# Shaping a minibinder against a VRR-NUC domain protein

## The starting design and how it sits

We begin with a three-helix, 75-residue minibinder set against a VRR-NUC domain-containing protein from Enterobacterales.

Target: MLRFTEEEFQAFSERRNKGRSRPKTKKDPFLSLAPVKEVSPHAKALAALAKNPDLRDGNCEHFEQVFIFDYFERKHPDIYELLHATPNGGKRSKATAGKMKAEGQKKGYPDMSLDKACGIYHGMRIELKEPNGKAPTKEQIAWMRRLREEGYYEVVNKNWPPS

Starting binder: MFKLALQIFYLILIFMPRAAAEKKFSKEAKKILPKAKKFLEKLYKKDSKKKITREEMERGMDKMFELAQELAKNL

The two are predicted to dock like this:
């Protein structure tokens, strides 16, 4: 088992903090009291949708995911800071897919991660199911099983949607 | 409109009490879980009928979170 010593961990944290926050330890009271819309990418996307509802056409799942991240960012920042959406690779050319595989991207990894420990579990790995959804692929099942062995809560939601 | 969001919300909020309660549910906890599931079904049905605004959905999600917190306190 690989473990950092406490001294190694502290040195890493101090170097990171020094490089990121060294010039500014005092917050601007005016800026910290009023969150700016442009700071939240989720709020920005929802504002654009409100201006042009046609953006939802062909993008319904996209805006559903934007909505939930905006909700958690505003209402439950402790969950939001540990909630991560797995990147899709963006560009879908064969060259881009090959480059991403070479960089370590693997087929079938769960759609989202919540790294919030609870009970015996280190967090949650989330595979989303569409209303008319197919069974999970072999790669998805293998990931879910291996992540459960490593102490993550893994569920394919068999009872979704609720009737 | 909100079905994927409801799925994510359900999984996250029900996961935390279930993981903590693997060993025992109190009598009170056993009453709360069906209430939370029933409320989720209600939100899902309203969304399917397109009878819910974003603000109404957020209020429903706030209520779901209150139920999840109550469940966690009664484990």
């Amino acid at each position: 088992m690989l473990r950092f010593t406490e001294e190694e961990f502290q040195a890493f944290s101090e170097r990171r903090n020094k490089g990121r926050s060294r010039p500014k330890t005092k917050k601007d009271p005016f800026l910290s009291l009023a969150p700016v819309k442009e700071v939240s990418p989720h709020a920005k996307a929802l504002a654009a949708l409100a201006k042009n509802p046609d953006l939802r056409d062909g993008n319904c799942e996209h805006f559903e995911q934007v909505f939930i991240f905006d909700y958690f960012e505003r209402k439950h920042p402790d969950i939001y800071e540990l909630l991560h959406a797995t990147p899709n690779g963006g560009k879908r050319s064969k060259a881009t897919a090959g480059k991403m595989k070479a960089e370590g991207q693997k087929k079938g990894y769960p759609d989202m991660s919540l790294d919030k420990a609870c009970g015996i579990y280190h967090g949650m790995r989330i595979e989303l199911k569409e209303p008319n959804g197919k069974a999970p692929t072999k790669e998805q099942i293998a990931w879910m099983r291996r992540l459960r062995e490593e102490g993550y809560y893994e569920v394919v939601n068999k009872n979704w949607p609720p009737s | 409109m909100f079905k994927l969001a409801l799925q994510i919300f359900y999984l996250i909020l029900i996961f935390m009490p279930r993981a903590a309660a693997e060993k025992k549910f109190s009598k009170e906890a056993k009453k709360i879980l069906p209430k939370a599931k029933k409320f989720l079904e209600k939100l899902y049905k309203k969304d399917s009928k397109k009878k819910i605004t974003r603000e109404e959905m957020e209020r429903g999600m706030d209520k779901m979170f209150e139920l999840a917190q109550e469940l966690a306190k009664n484990l």

The binder's first helix lays I8, F9, L11, I12 and F15 across a hydrophobic surface that includes target I68, F72, M124 and I126. Its second helix touches target W160 to P162, and its third covers target F67 and Y71, with salt bridges alongside.

Nothing here is measured in a lab: the structures are predictions, and each effect is a model's judgment of the interface. Every variant changes the binder and is compared with the baseline, the best design so far.

## The first helix and its flanks

Our first variant is F2Q+L11E+F15Y+E58Q, and predicted affinity falls sharply. Binder Y15 adds hydrogen bonds to the backbone of target K116 and G123. But Q2 leaves target F67, E11 loses target M124 and N157, and Q58 gives up the salt bridge to target R74. Those losses may outweigh the gain.

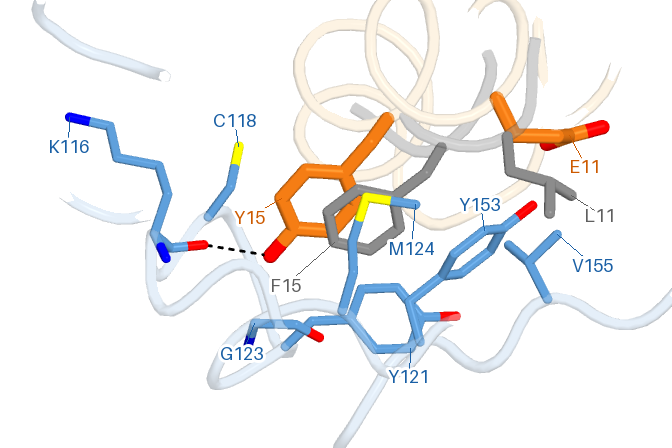
F15Y and L11E are shown near target K116, G123 and V155, with old side chains gray, new ones orange and target residues blue. The close-ups each come from a single predicted structure, whose polar contacts are dashed; the text counts only contacts that most of the models share.

I12L+E22D+R54N+F65L is also predicted to weaken binding greatly. The model cannot place this binder confidently, so we have only the old contacts. Binder I12 sits among target F72, L114 and I126, F65 against target H76, and R54 pairs with target D70. Reshaped packing or the missing charge could be responsible.

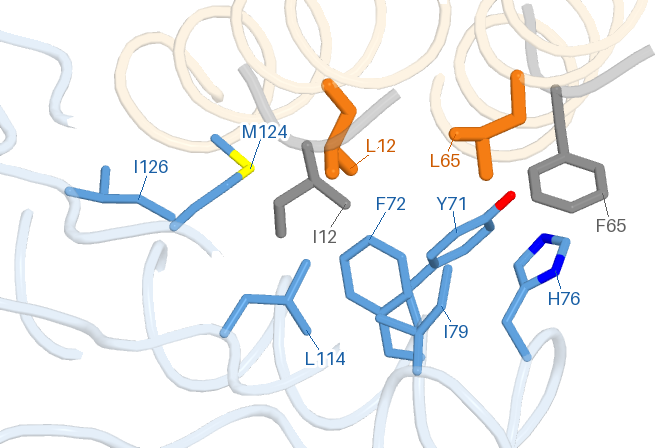
I12L and F65L appear with target F72, H76 and I126.

With M1E+Y44E+E58L+D62N, the predicted effect is strongly negative, again without a reliable pose. The changes remove the binder acids that pair with target R74 and K75, and put a charge where Y44 rests on target W160 and the neighboring prolines. Either could be costly.

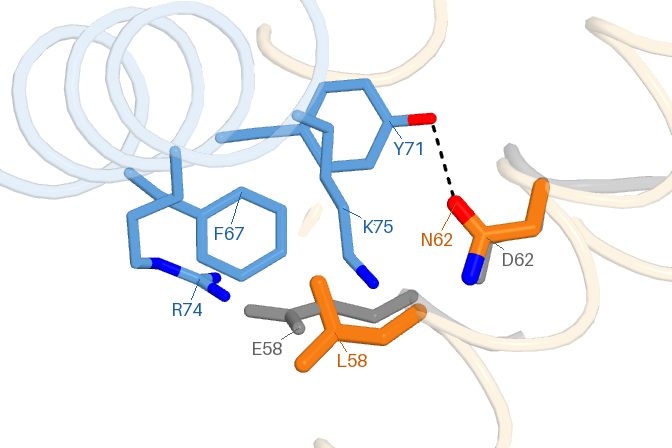
E58L and D62N are seen beside target Y71, R74 and K75.

## Position 15 and the target loop

F15Y+E22Q is far less likely to bind, by the model. The binder shifts, and Y15 touches only target Y153, losing the phenylalanine's contacts with target C118 and M124. Position 22, in a binder loop, has no steady contact before or after. Tyrosine at 15 evidently does not guarantee a grip on the target loop.

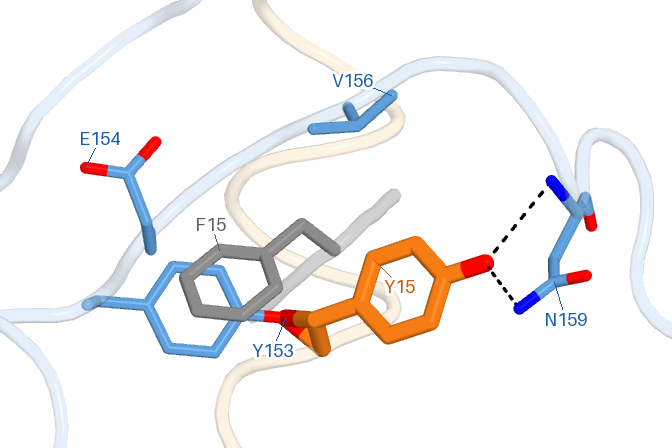
F15Y is drawn near target Y153, with the old binder laid onto the new pose.

For L11D+F15Y+K30Q+R59E, predicted affinity rises, and all four changes enter the baseline. Binder Y15 now nestles among target L114, C118, Y121, G123, M124 and Y153, hydrogen bonding to the backbone of K116 and C118. A ring with a hydroxyl suits a greasy pocket lined with exposed backbone. Binder D11 keeps only target V155, while Q30 and E59 have no steady partner. Since F15Y also appears in losing variants, the credit belongs to the combination.

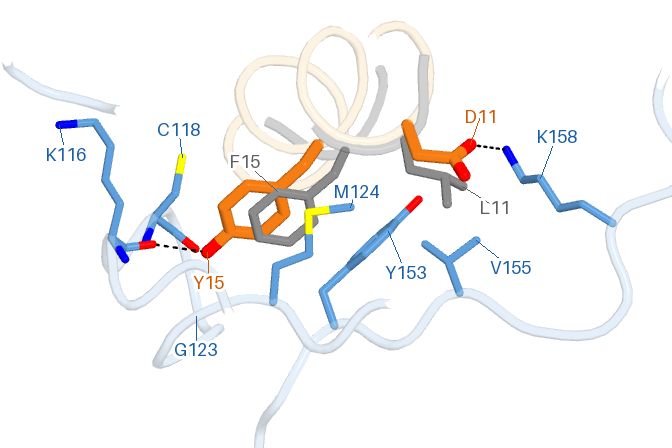
F15Y and L11D sit alongside target K116, C118 and V155.

A5V+F9V is predicted to weaken binding. Binder position 5 still touches target E64, F67 and I68, and position 9 still touches Y71 and F72, though the third helix loses some packing. Valine may cover those rings less well than phenylalanine, or crowd the space that alanine occupies.

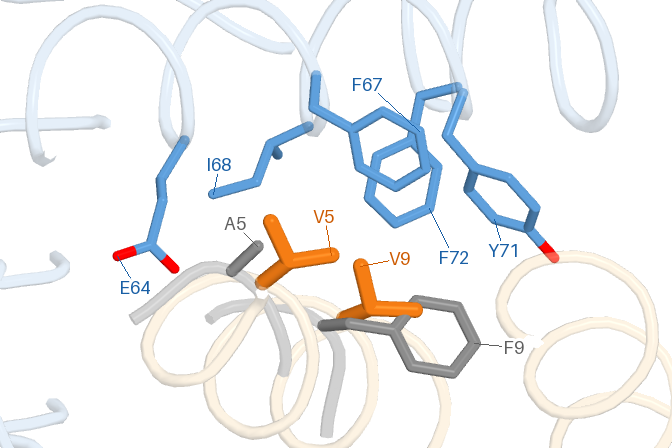
A5V and F9V are shown against target F67, I68, Y71 and F72.

Q7M+R18K leaves predicted affinity about the same, so the baseline stays. Binder M7 extends from target W160 to K158 and P162, while K18 only grazes target Y153, where the arginine packs. These effects may cancel, or both may be small.

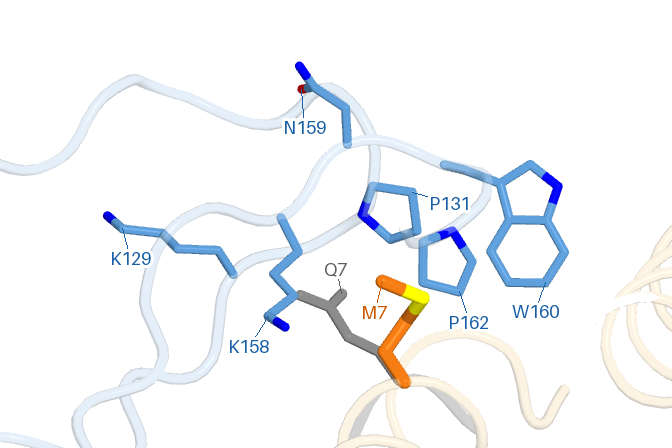
Q7M appears near target K158, W160 and P162.

Next comes Y15I+D62N, and predicted affinity drops steeply. Isoleucine has neither ring nor hydroxyl, and binder position 15 retains only target Y153. Binder N62 still hydrogen bonds to target Y71 but cannot form the salt bridge to K75. Both losses are plausible causes.

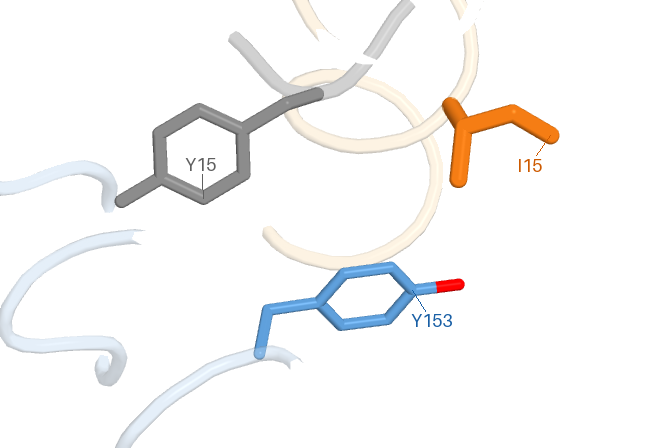
Y15I is drawn with target Y153, the old binder laid onto the new pose.

## Around the target's aromatic helix

F2Y+L13I is predicted to strengthen binding, and both changes join the baseline. Binder Y2 lies on target F67 just as the phenylalanine does, and position 13 has no steady target contact in either form. The contacts do not explain this gain.

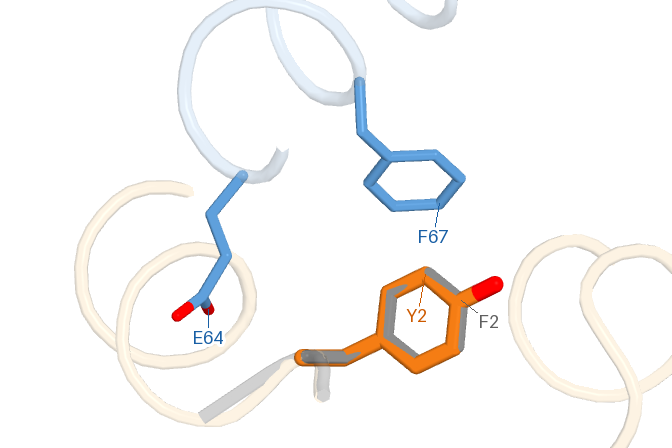
F2Y is seen beside target E64 and F67.

The predicted effect of F9Y+L40V+Y44Q+R54E is negative. Binder Y9 keeps target Y71 and F72 and adds a hydrogen bond to H76. However, V40 and Q44 lose hold of target W160 and P161, and E54 puts an acid where arginine pairs with target D70. The new bond apparently cannot compensate.

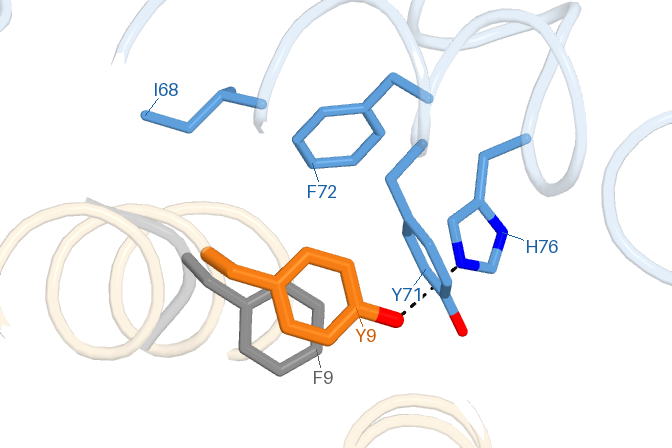
F9Y is shown with target Y71, F72 and H76.

L4F+R54Q+E58A+M61S makes the design much less likely to bind, by the model. Binder F4 keeps its backbone hydrogen bond to target E64 but trades L128 for E130. On the third helix, the salt bridges to target D70 and R74 disappear, and all three new residues lose their packing on target F67. Uncovering that ring probably contributes.

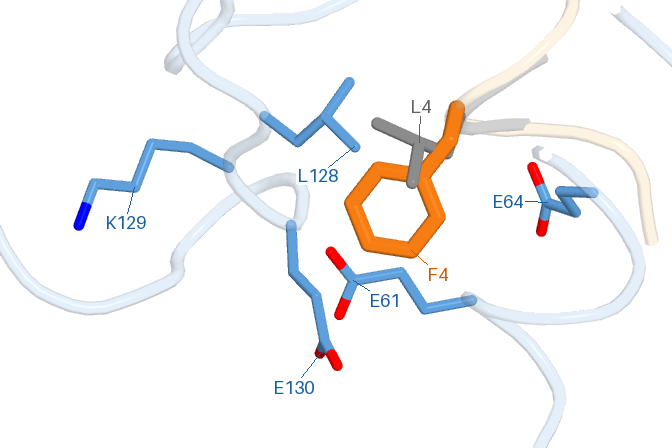
L4F appears among target E64, L128 and E130.

With Q7N+F9I+R18A+K42R, predicted affinity falls a long way. Yet binder N7 gains a hydrogen bond to the backbone of target K129, I9 still touches target Y71 and F72, and A18 still meets target Y153. R42 has no steady partner. The contacts offer no clear cause.

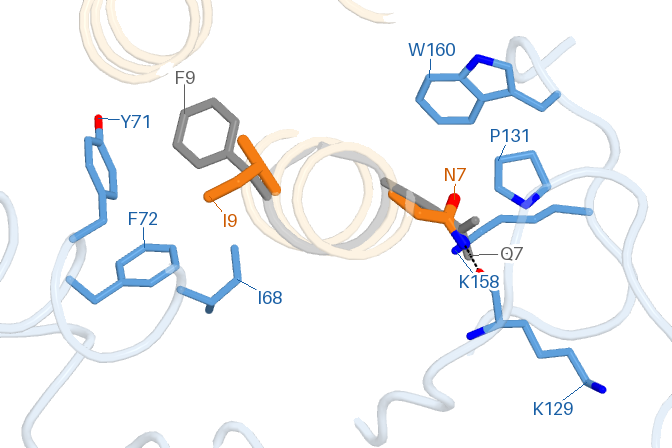
Q7N and F9I are drawn near target Y71, F72, K129 and W160.

F9I+E22Q likewise has a large negative predicted effect. Binder Q22 picks up target I120, and I9 keeps the same aromatic neighbors as the phenylalanine. Perhaps a branched side chain fits them less well than a flat ring.

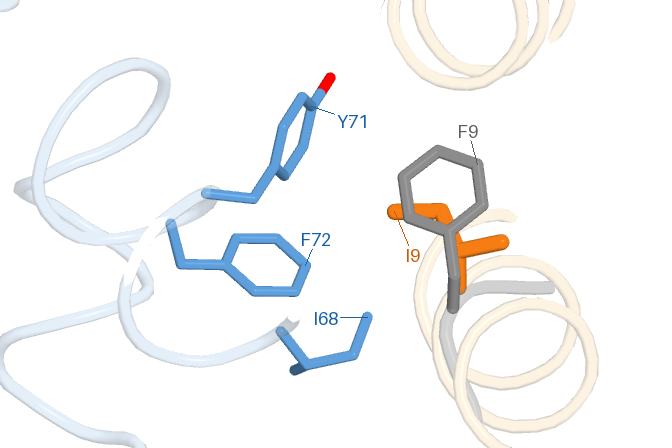
F9I sits beside target I68, Y71 and F72.

F9I+R18A, too, is predicted to weaken binding substantially. Both binder positions keep their partners, although M16 slips off target K116. F9I is never tested alone, but it is common to three large predicted losses, making it the leading suspect. Touching the same residues need not mean fitting them equally well.

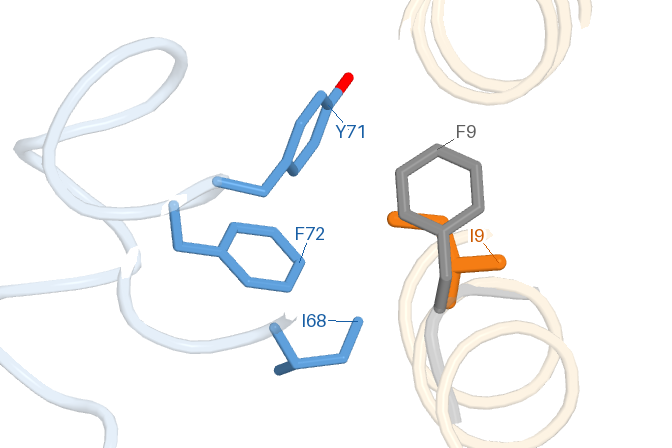
F9I is shown facing target Y71 and F72.

## The loop pocket and the third helix

For Y15I+A19Y+Y44N+M57P, predicted affinity plunges, and no dependable pose emerges. The binder loses its pocket-filling tyrosine, gains bulk where A19 lies against target C118 and Y121, and gives up the ring on target P161. Proline may also disrupt its third helix.

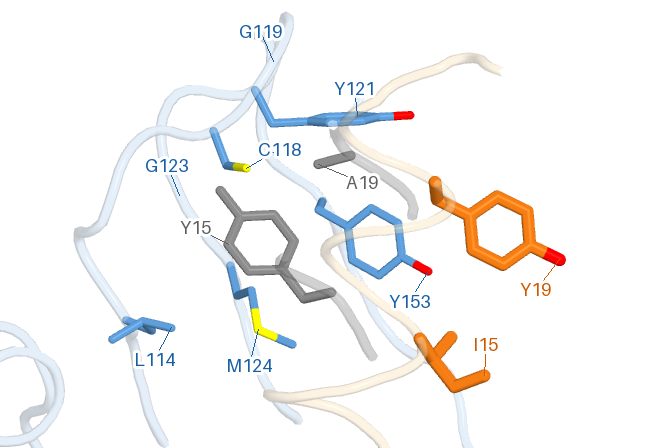
Y15I and A19Y appear near target C118, Y121 and M124, with the variant laid onto the earlier design's pose.

D11S+Y15F+D62Y+F65H is less likely to bind, by the model. Binder S11 keeps target V155, but F15, lacking the hydroxyl, loses the backbone hydrogen bonds and touches only target Y153 and P162. Y62 forfeits the bonds to target Y71 and K75, and H65 loses target I79. The missing polar anchors may explain the decline.

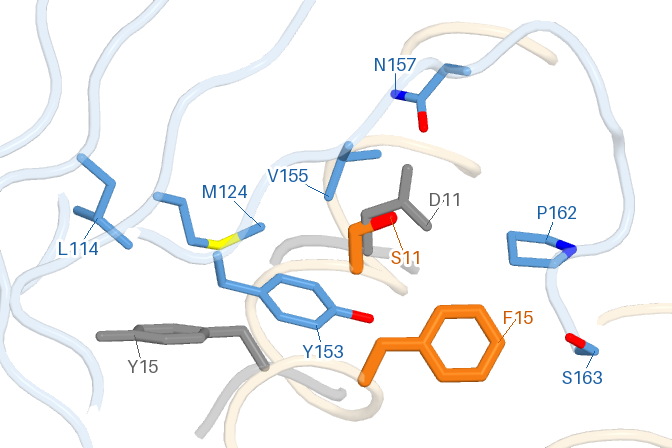
Y15F and D11S are seen with target Y153, V155 and P162.

## The whole interface

The best design carries F2Y+L11D+L13I+F15Y+K30Q+R59E. Its modelled interface is confident, and it is predicted to bind far better than the start.

Final binder: MYKLALQIFYDIIIYMPRAAAEKKFSKEAQKILPKAKKFLEKLYKKDSKKKITREEMEEGMDKMFELAQELAKNL

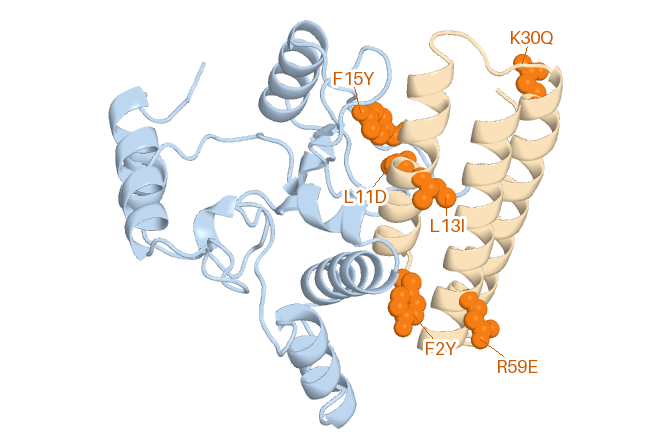
The final complex shows the target in pale blue and the binder in pale orange, with side chains that differ from the start as orange spheres.

What does this target want? Because changes always come in groups, these preferences are inferences. The predictions favor a hydrophobic first helix, with binder L4, I8 and I12 against target L128, I68 and I126, and phenylalanine at 9 against target Y71 and F72. They favor an aromatic residue at binder position 2 over target F67 and, in the company of D11, Q30 and E59, tyrosine at 15 bonding to the target loop's backbone.

On the flanks, they favor keeping binder R54, E58 and D62 paired with target D70, R74 and K75, and the bulky L40, Y44, M61 and F65 on target W160, P161, F67 and H76. They argue against branched side chains at 9, isoleucine at 15, and trading those salt bridges or that packing for extra contacts elsewhere.